# Reshaping an antibody Fv against a cytoplasmic protein

The target was a cytoplasmic protein, or possibly a single domain of one.

Target sequence: MQTFLPHASFAASAAVLDPRRLGKQRVEALQVLRAITVPDYGWRHHPAAKMWRGYVPALTAYSLAVTDAWIEAGYADTVRPQLLAFAPEVDGVAQADLELPPWIGDEAVHRSHRSNLVRKDPEFYGPLFPEVPPDLPYVWPPATR

Starting Fv: VH: QVQLQESGPGLVKPSETLSLTCTVSGFSVSDSVLHWVRQAPGKGLEWLGVIYPDGKTSYNTPFTSRLTISVDTSKNQFSLKLSSVTAADTAVYYCARSVAGTLLHWGQGTLVTVSS VL: EIVLTQSPDFQSVTPKEKVTITCRASQSVSDRLHWYQQKPDQSPKLLIKHASELASGIPSRFSGSGSGTDFTLTINSLEAEDAATYYCQQDKESPYTFGQGTKLEIK

Predicted complex (target, then binder):
Amino acid sequence: MQTFLPHASFAASAAVLDPRRLGKQRVEALQVLRAITVPDYGWRHHPAAKMWRGYVPALTAYSLAVTDAWIEAGYADTVRPQLLAFAPEVDGVAQADLELPPWIGDEAVHRSHRSNLVRKDPEFYGPLFPEVPPDLPYVWPPATR
Amino acid sequence: QVQLQESGPGLVKPSETLSLTCTVSGFSVSDSVLHWVRQAPGKGLEWLGVIYPDGKTSYNTPFTSRLTISVDTSKNQFSLKLSSVTAADTAVYYCARSVAGTLLHWGQGTLVTVSS
Amino acid sequence: EIVLTQSPDFQSVTPKEKVTITCRASQSVSDRLHWYQQKPDQSPKLLIKHASELASGIPSRFSGSGSGTDFTLTINSLEAEDAATYYCQQDKESPYTFGQGTKLEIK
């Protein structure tokens, strides 16, 4: 379970993901939203939940960016209304106007995500991230400092 | 509302540099995967290269020494420069945006003729 | 570099007939093979993505099949507006490549 952010920009990250990553990210983002909002949710202690805890509007905006790229690519979606319900106020709001987790923009985090994408599909992501080795571990910073 | 429009000189002399601009609307060049594709008269489509949101480029092999693709975020434009042109570079040039790996949005194309 | 070879280069066809166009890749592209339609003096238009997925707004008479190296575009009941040139394209690896094109004309 991961929220892929090869870039600090949600829109830029969504723009470079392959169709399989885009489709899966919609569902995994919904799982992380539940993990940080629903008491006793089974994933509440997952590192991905810790990265976004206290940042429901930001995670909702990320989830809409990947879902909107999925829809623009011509795929059917039934998840967008469920995602938006977590923070309806973020629809149409620029990322620059949101309060973001402090790790957004940390190159160590974004580089670890690029490395994992190259490992998952080296022919798709290799040309995008040619300087990134495919064997870096994920970096999982908590949302709080 | 997504639109792409090529612009530039329709005539370029041999050995000079072909320079085109793509003006876009409905999306940001800084958040997009952007391509140039050309088509010689009566011939097929030829992929030239791509620029990614982080500014990295990948060019088709015959063009690696002559082609530069770049972005101007302040104008929401991206451009192509092809140096040392010959008559073989005469073509319709298209800018395009890919979405999930497919070339979904295309400009209308602009003919560039390389002639003395 | 992955070479895509289409067949035939040209076909003159009668309306209502079934038309089949093939694309063969020089090495496996798995399902990362897409089809485009280009009408005279127009930009290419996406028809089929990922070998078999119909693009938004494309009539159901168009279909795609195949995986790996051998791919087929089918038009099940040709209409007059289908007179165009058709290209396959792969995005499995850089450089991205197109087939040489197949031109369909109406008899």

The site on the target combined helices and loops. Nonpolar side chains such as A12, V16, P19, F124 and L128 lay alongside acidic ones, including E72, D121 and E123.

Binder residues are marked HC for the heavy chain or LC for the light chain, and are numbered sequentially along each. The structures and binding outcomes were all predictions, with no measured affinities to support them.

## Trial 1: LC R to L at position 32 and LC E to T at position 53

In the starting design, LC R32 formed a salt bridge with target D121 and lay against F124, while LC E53 hydrogen-bonded to target Y75. With leucine and threonine in their places, the design ranked far lower, and the start remained the current lead. No reliable binding pose emerged. Losing these polar interactions may have been responsible, though neither substitution could be singled out.

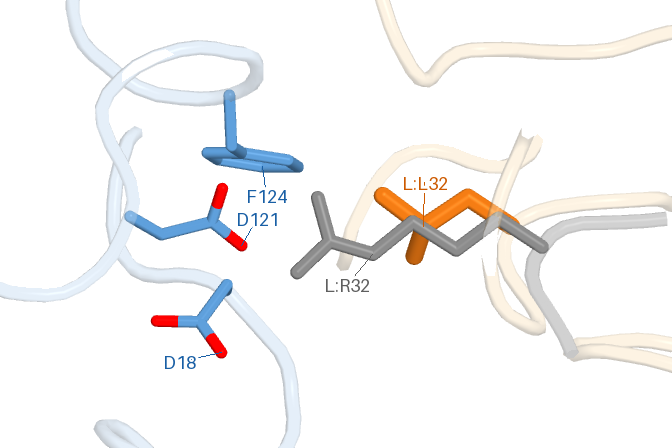
LC R to L at position 32, with the old side chain in gray, the new one in orange and target D18, D121 and F124 in blue. Each close-up shows one of several predicted models, with close polar atoms joined by dashes; only those that persist from model to model count as bonds in the text.

## Trial 2: HC K to N at position 56 and LC E to S at position 93

HC K56 rested on target P130 and paired with E131, and LC E93 sat near the like charge of target E123. Together the substitutions were predicted to boost binding, and both passed into the current lead.

HC N56 kept the P130 contact and exchanged the salt bridge for hydrogen bonds to the backbone of target P127 and L128. LC S93 only grazed E123. The gain could have come from backbone recognition, relief of charge repulsion, or both.

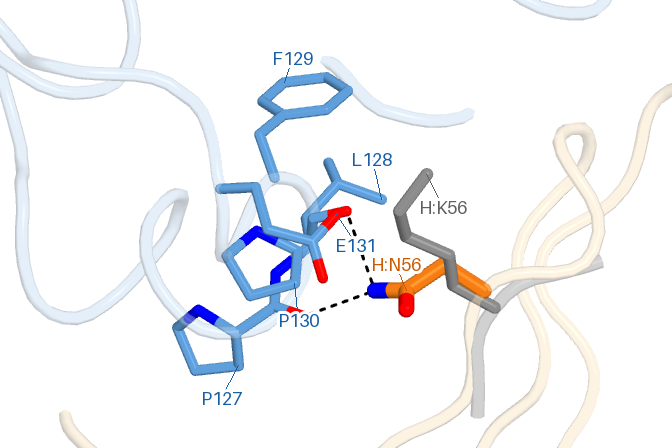
HC K to N at position 56, beside target P127, L128, P130 and E131.

## Trial 3: HC V to P at position 99

HC V99, in CDR-H3, lay against target E72 and A73. Proline here was predicted to diminish binding sharply. It touched the same residues, so its own contacts did not explain the drop. Proline restricts the backbone and lacks an amide hydrogen, which may have strained the loop, and nearby HC L104 did lose its packing against E72.

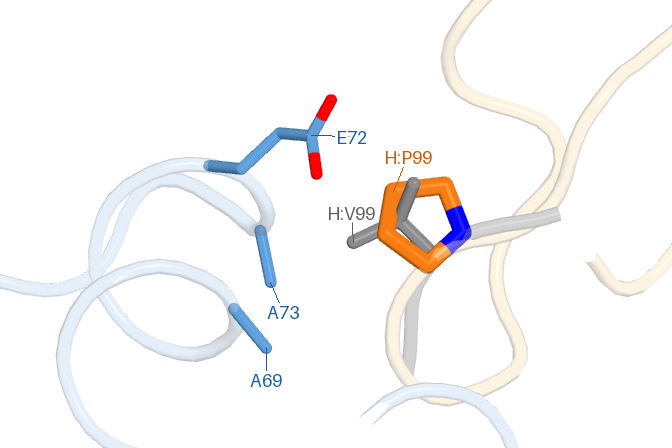
HC V to P at position 99, with target A69, E72 and A73.

## Trial 4: HC Y to F at position 52 and HC N to K at position 56

In CDR-H2, HC Y52 leaned on target L128, and HC N56 bonded to the backbone of P127 and L128. The variant ranked lower than the current lead. HC F52 still met L128, but the restored lysine only brushed it and made no backbone bonds. That pointed to position 56, although the missing tyrosine hydroxyl could also have mattered.

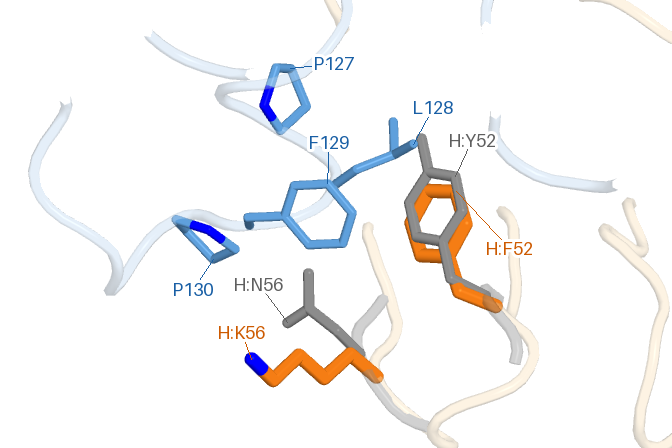
HC Y to F at position 52 and HC N to K at position 56, near target P127, L128 and P130.

## Trial 5: HC N to W at position 56 and LC K to S at position 49

HC N56 held the target backbone at P127 and L128, while the framework residue LC K49 lay along target G74 and Y75. This pair ranked far lower, and the Fv could not be placed with confidence. Tryptophan may have been too bulky for its spot, or serine too short to reach the target.

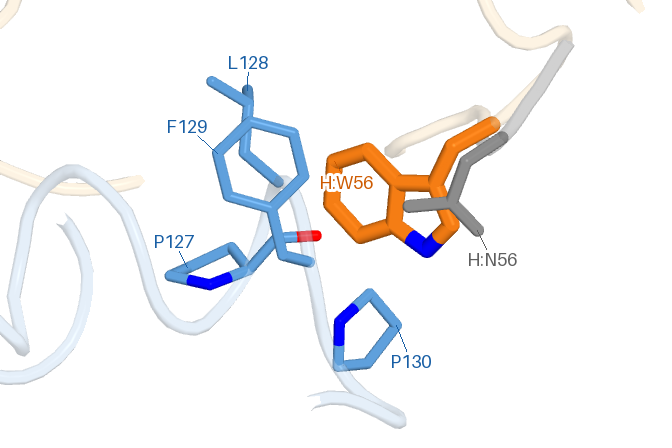
HC N to W at position 56, alongside target residues P127 to P130.

## Trial 6: HC S to R at position 32 and HC N to M at position 56

HC S32, in CDR-H1, made only glancing contact with target A15, and HC N56 bonded to the target backbone beside P130. The substitutions were predicted to diminish binding greatly, leaving no dependable pose to inspect. Arginine might have crowded the surface near A15, and a methionine side chain could not have reproduced the amide's hydrogen bonds.

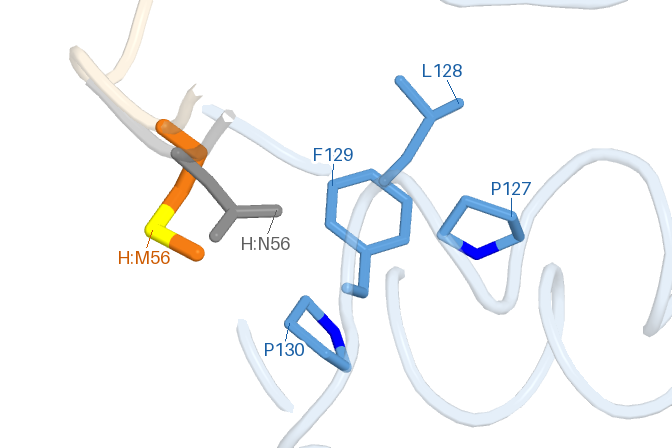
HC N to M at position 56, with target P127, L128, F129 and P130.

## Trial 7: HC N to K at position 56 and LC R to W at position 32

HC N56 engaged target P127 and L128, and LC R32 contacted target D121 and F124. Relative to the current lead, this design ranked much lower. HC K56 recovered its salt bridge to E131 but lacked the backbone bonds, while LC W32 kept F124 and gave up the pairing with D121. The recovered bridge apparently could not offset those losses.

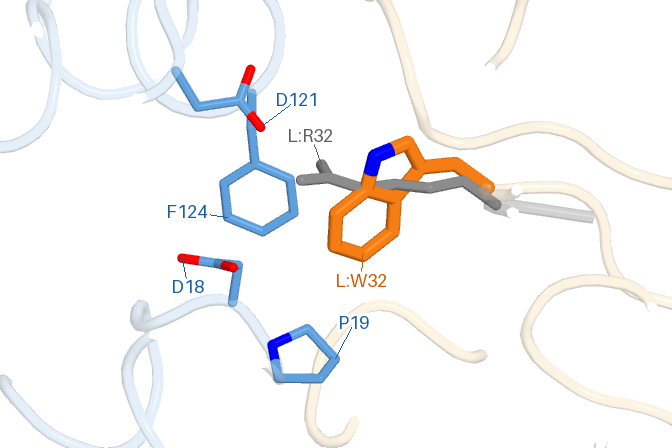
LC R to W at position 32, among target D18, P19, D121 and F124.

## Trial 8: HC P to W at position 53

HC P53, in CDR-H2, nestled against target A12 and V16. Tryptophan alone was enough to make the design rank far lower, with no trustworthy pose. The large indole probably did not fit against this helix, and the loop may also have depended on proline's rigidity.

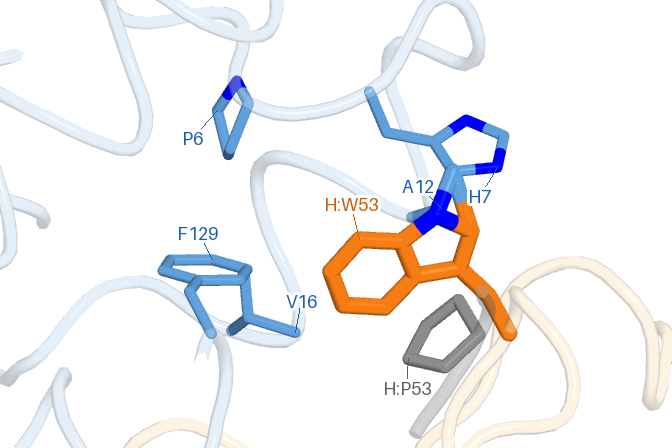
HC P to W at position 53, near target H7, A12, V16 and F129.

## Trial 9: HC L to Y at position 104

HC L104, late in CDR-H3, rested against target E72. Tyrosine was predicted to diminish binding. Its ring met target A73 instead, and the neighboring contacts rearranged: LC K49 and LC H50 gained interactions along target A73 to Y75, but LC E53 lost its hydrogen bond to Y75. The extra bulk may have disturbed that part of the interface.

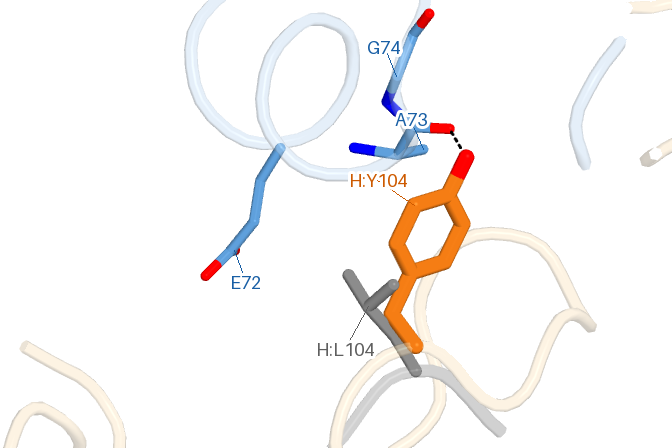
HC L to Y at position 104, beside target E72, A73 and G74.

## Trial 10: HC P to L at position 53 and HC N to F at position 56

HC P53 sat on target A12 and V16, and HC N56 bonded to the backbone of target P127 and L128. The doubly substituted loop ranked far lower, and its placement on the target was uncertain. As in earlier trials at these positions, larger hydrophobic groups seemed poor replacements for a compact ring and a polar amide.

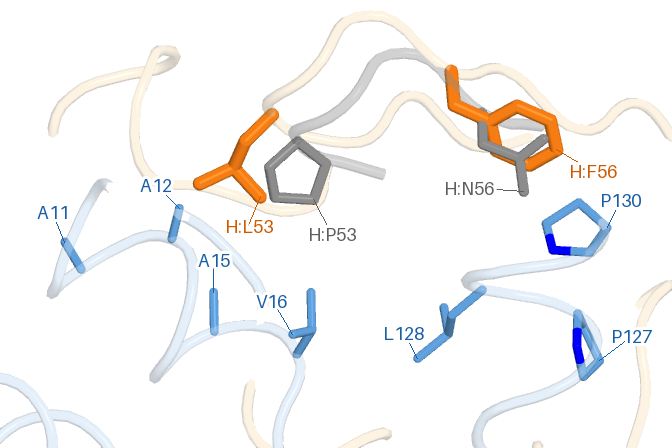
HC P to L at position 53 and HC N to F at position 56, with target A12, V16, P127, L128 and P130.

## Trial 11: LC R to Y at position 32 and LC K to R at position 92

LC R32 paired with target D121 and touched F124, while LC K92 paired with target E123. Predicted binding was essentially unchanged, and the substitutions were not kept.

LC Y32 preserved the F124 contact, and LC R92 bridged to both D121 and E123. Arginine at 92 may therefore have taken over the job of pairing with D121, a compensation not seen in trials 1 and 7.

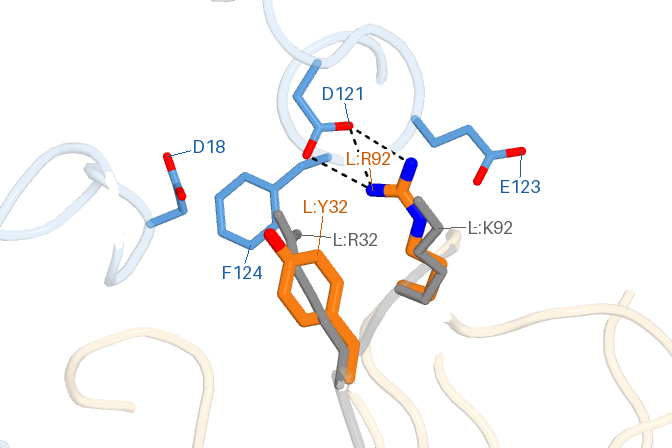
LC R to Y at position 32 and LC K to R at position 92, near target D121, E123 and F124.

## Trial 12: HC L to N at position 104

HC L104 still lay against target E72 in the current lead. Asparagine ranked about level with it, so leucine stayed. HC N104 scarcely reached E72 or A73, suggesting that leucine's packing was dispensable and that tyrosine had suffered from its size more than from losing that contact.

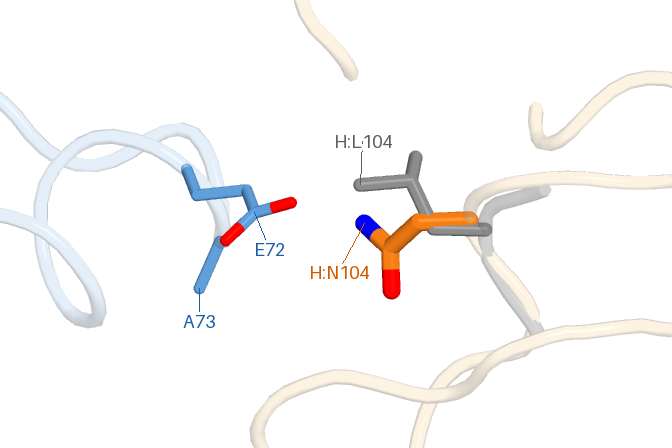
HC L to N at position 104, next to target E72 and A73.

## Trial 13: HC D to G at position 31 and LC E to F at position 53

HC D31 hydrogen-bonded to target S9 and touched A11 and A12, and LC E53 bonded to target Y75. Replacing both was predicted to diminish binding severely. HC G31 only skimmed the helix, and LC F53 found no consistent partner. The lost hydrogen bonds were a plausible cause, though their separate contributions remained unknown.

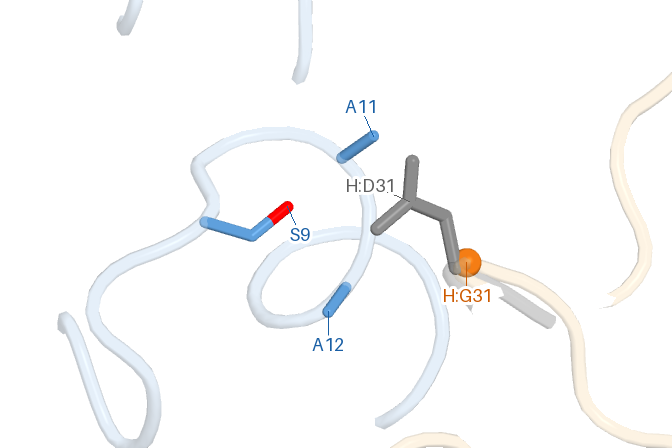
HC D to G at position 31, with target S9, A11 and A12.

## Trial 14: HC G to N at position 101

HC G101, in CDR-H3, made only marginal contact with target F124. The asparagine variant ranked higher and became the current lead. Its side chain settled against target P19 and F124, probably filling space that glycine had left empty.

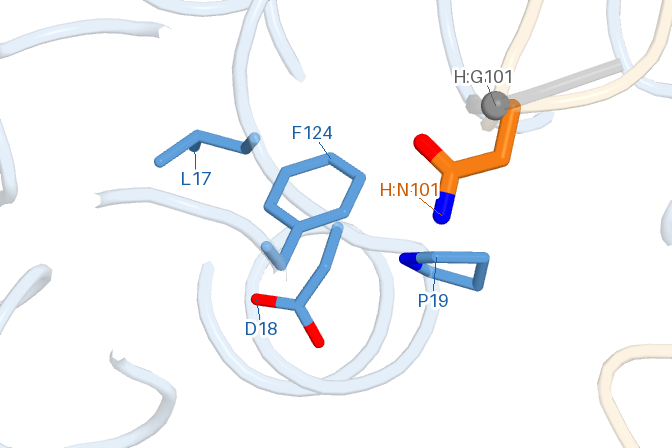
HC G to N at position 101, among target L17, D18, P19 and F124.

## Trial 15: HC N to I at position 101 and LC D to N at position 91

HC N101 touched target P19 and F124, whereas LC D91, in CDR-L3, had no stable contact with the target. These substitutions were predicted to boost binding substantially, and both joined the current lead.

HC I101 lay against D18 as well as P19 and F124, and LC N91 lightly touched F124. The gain came even though LC R32 lost its packing with F124 and LC H50 its hydrogen bond to target Y75. Isoleucine likely suited the nonpolar rings better than an amide did, but removing a negative charge near an acidic surface may also have helped.

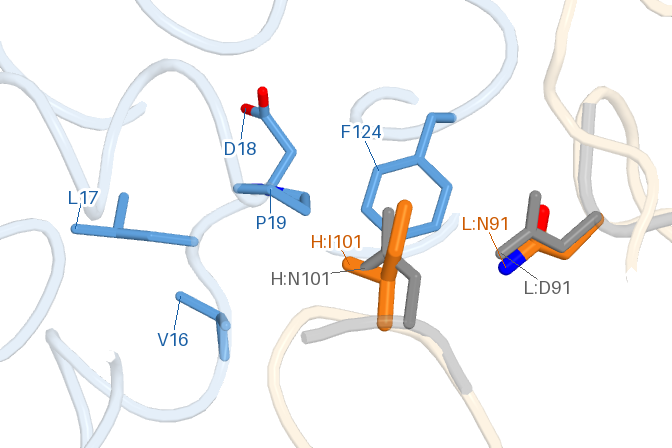
HC N to I at position 101 and LC D to N at position 91, with target D18, P19 and F124.

## Trial 16: HC N to I at position 56 and HC A to L at position 100

HC N56 bonded to the backbone of target P127 and L128, and HC A100 rested on target P19. The result ranked far lower than the current lead.

HC L100 reached beyond P19 to target L22, W70, A73 and Y75, but HC I56 retained only P130, and HC I101 lost its packing against target D18. Either the missing backbone bonds outweighed the new contacts, or leucine perhaps crowded the site it filled.

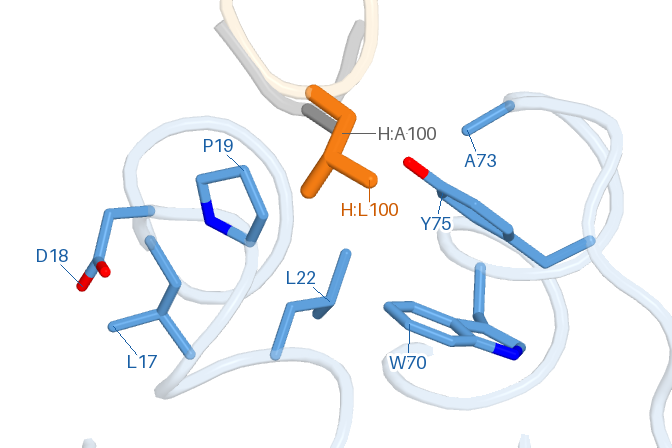
HC A to L at position 100, among target P19, L22, W70, A73 and Y75.

## The final design

The best design came from trial 15 and ranked far higher than the start, with a confidently predicted interface. It carried HC K to N at position 56, HC G to I at position 101, LC D to N at position 91 and LC E to S at position 93.

Final Fv: VH: QVQLQESGPGLVKPSETLSLTCTVSGFSVSDSVLHWVRQAPGKGLEWLGVIYPDGNTSYNTPFTSRLTISVDTSKNQFSLKLSSVTAADTAVYYCARSVAITLLHWGQGTLVTVSS VL: EIVLTQSPDFQSVTPKEKVTITCRASQSVSDRLHWYQQKPDQSPKLLIKHASELASGIPSRFSGSGSGTDFTLTINSLEAEDAATYYCQQNKSSPYTFGQGTKLEIK

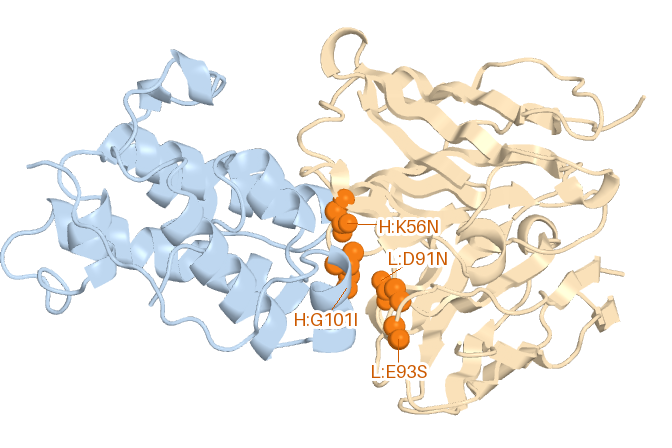
The whole final complex, with the target in pale blue, the binder in pale orange and the side chains that differ from the start as orange spheres.

## What this target wants from a binder

The predictions favored a side chain at HC 101 that filled the space by target P19 and F124, with isoleucine in the best design. In CDR-H2 they favored a compact proline at HC 53 against target A12 and V16, and an asparagine at HC 56 bonding to the backbone of target P127 and L128. Every design that replaced that asparagine ranked lower, although each also carried a second substitution.

Around target D121 and E123, the favored designs offered positive charge from LC 32 and LC 92, or from an arginine at LC 92 alone, and the best had neutral residues at LC 91 and LC 93. They also retained the hydrogen bonds from HC D31 to target S9 and from LC E53 to target Y75.

The clearest things to avoid were proline at HC 99, tryptophan at HC 53 and, less severely, tyrosine at HC 104. More broadly, the predictions did not reward added hydrophobic bulk when it came at the expense of existing polar contacts.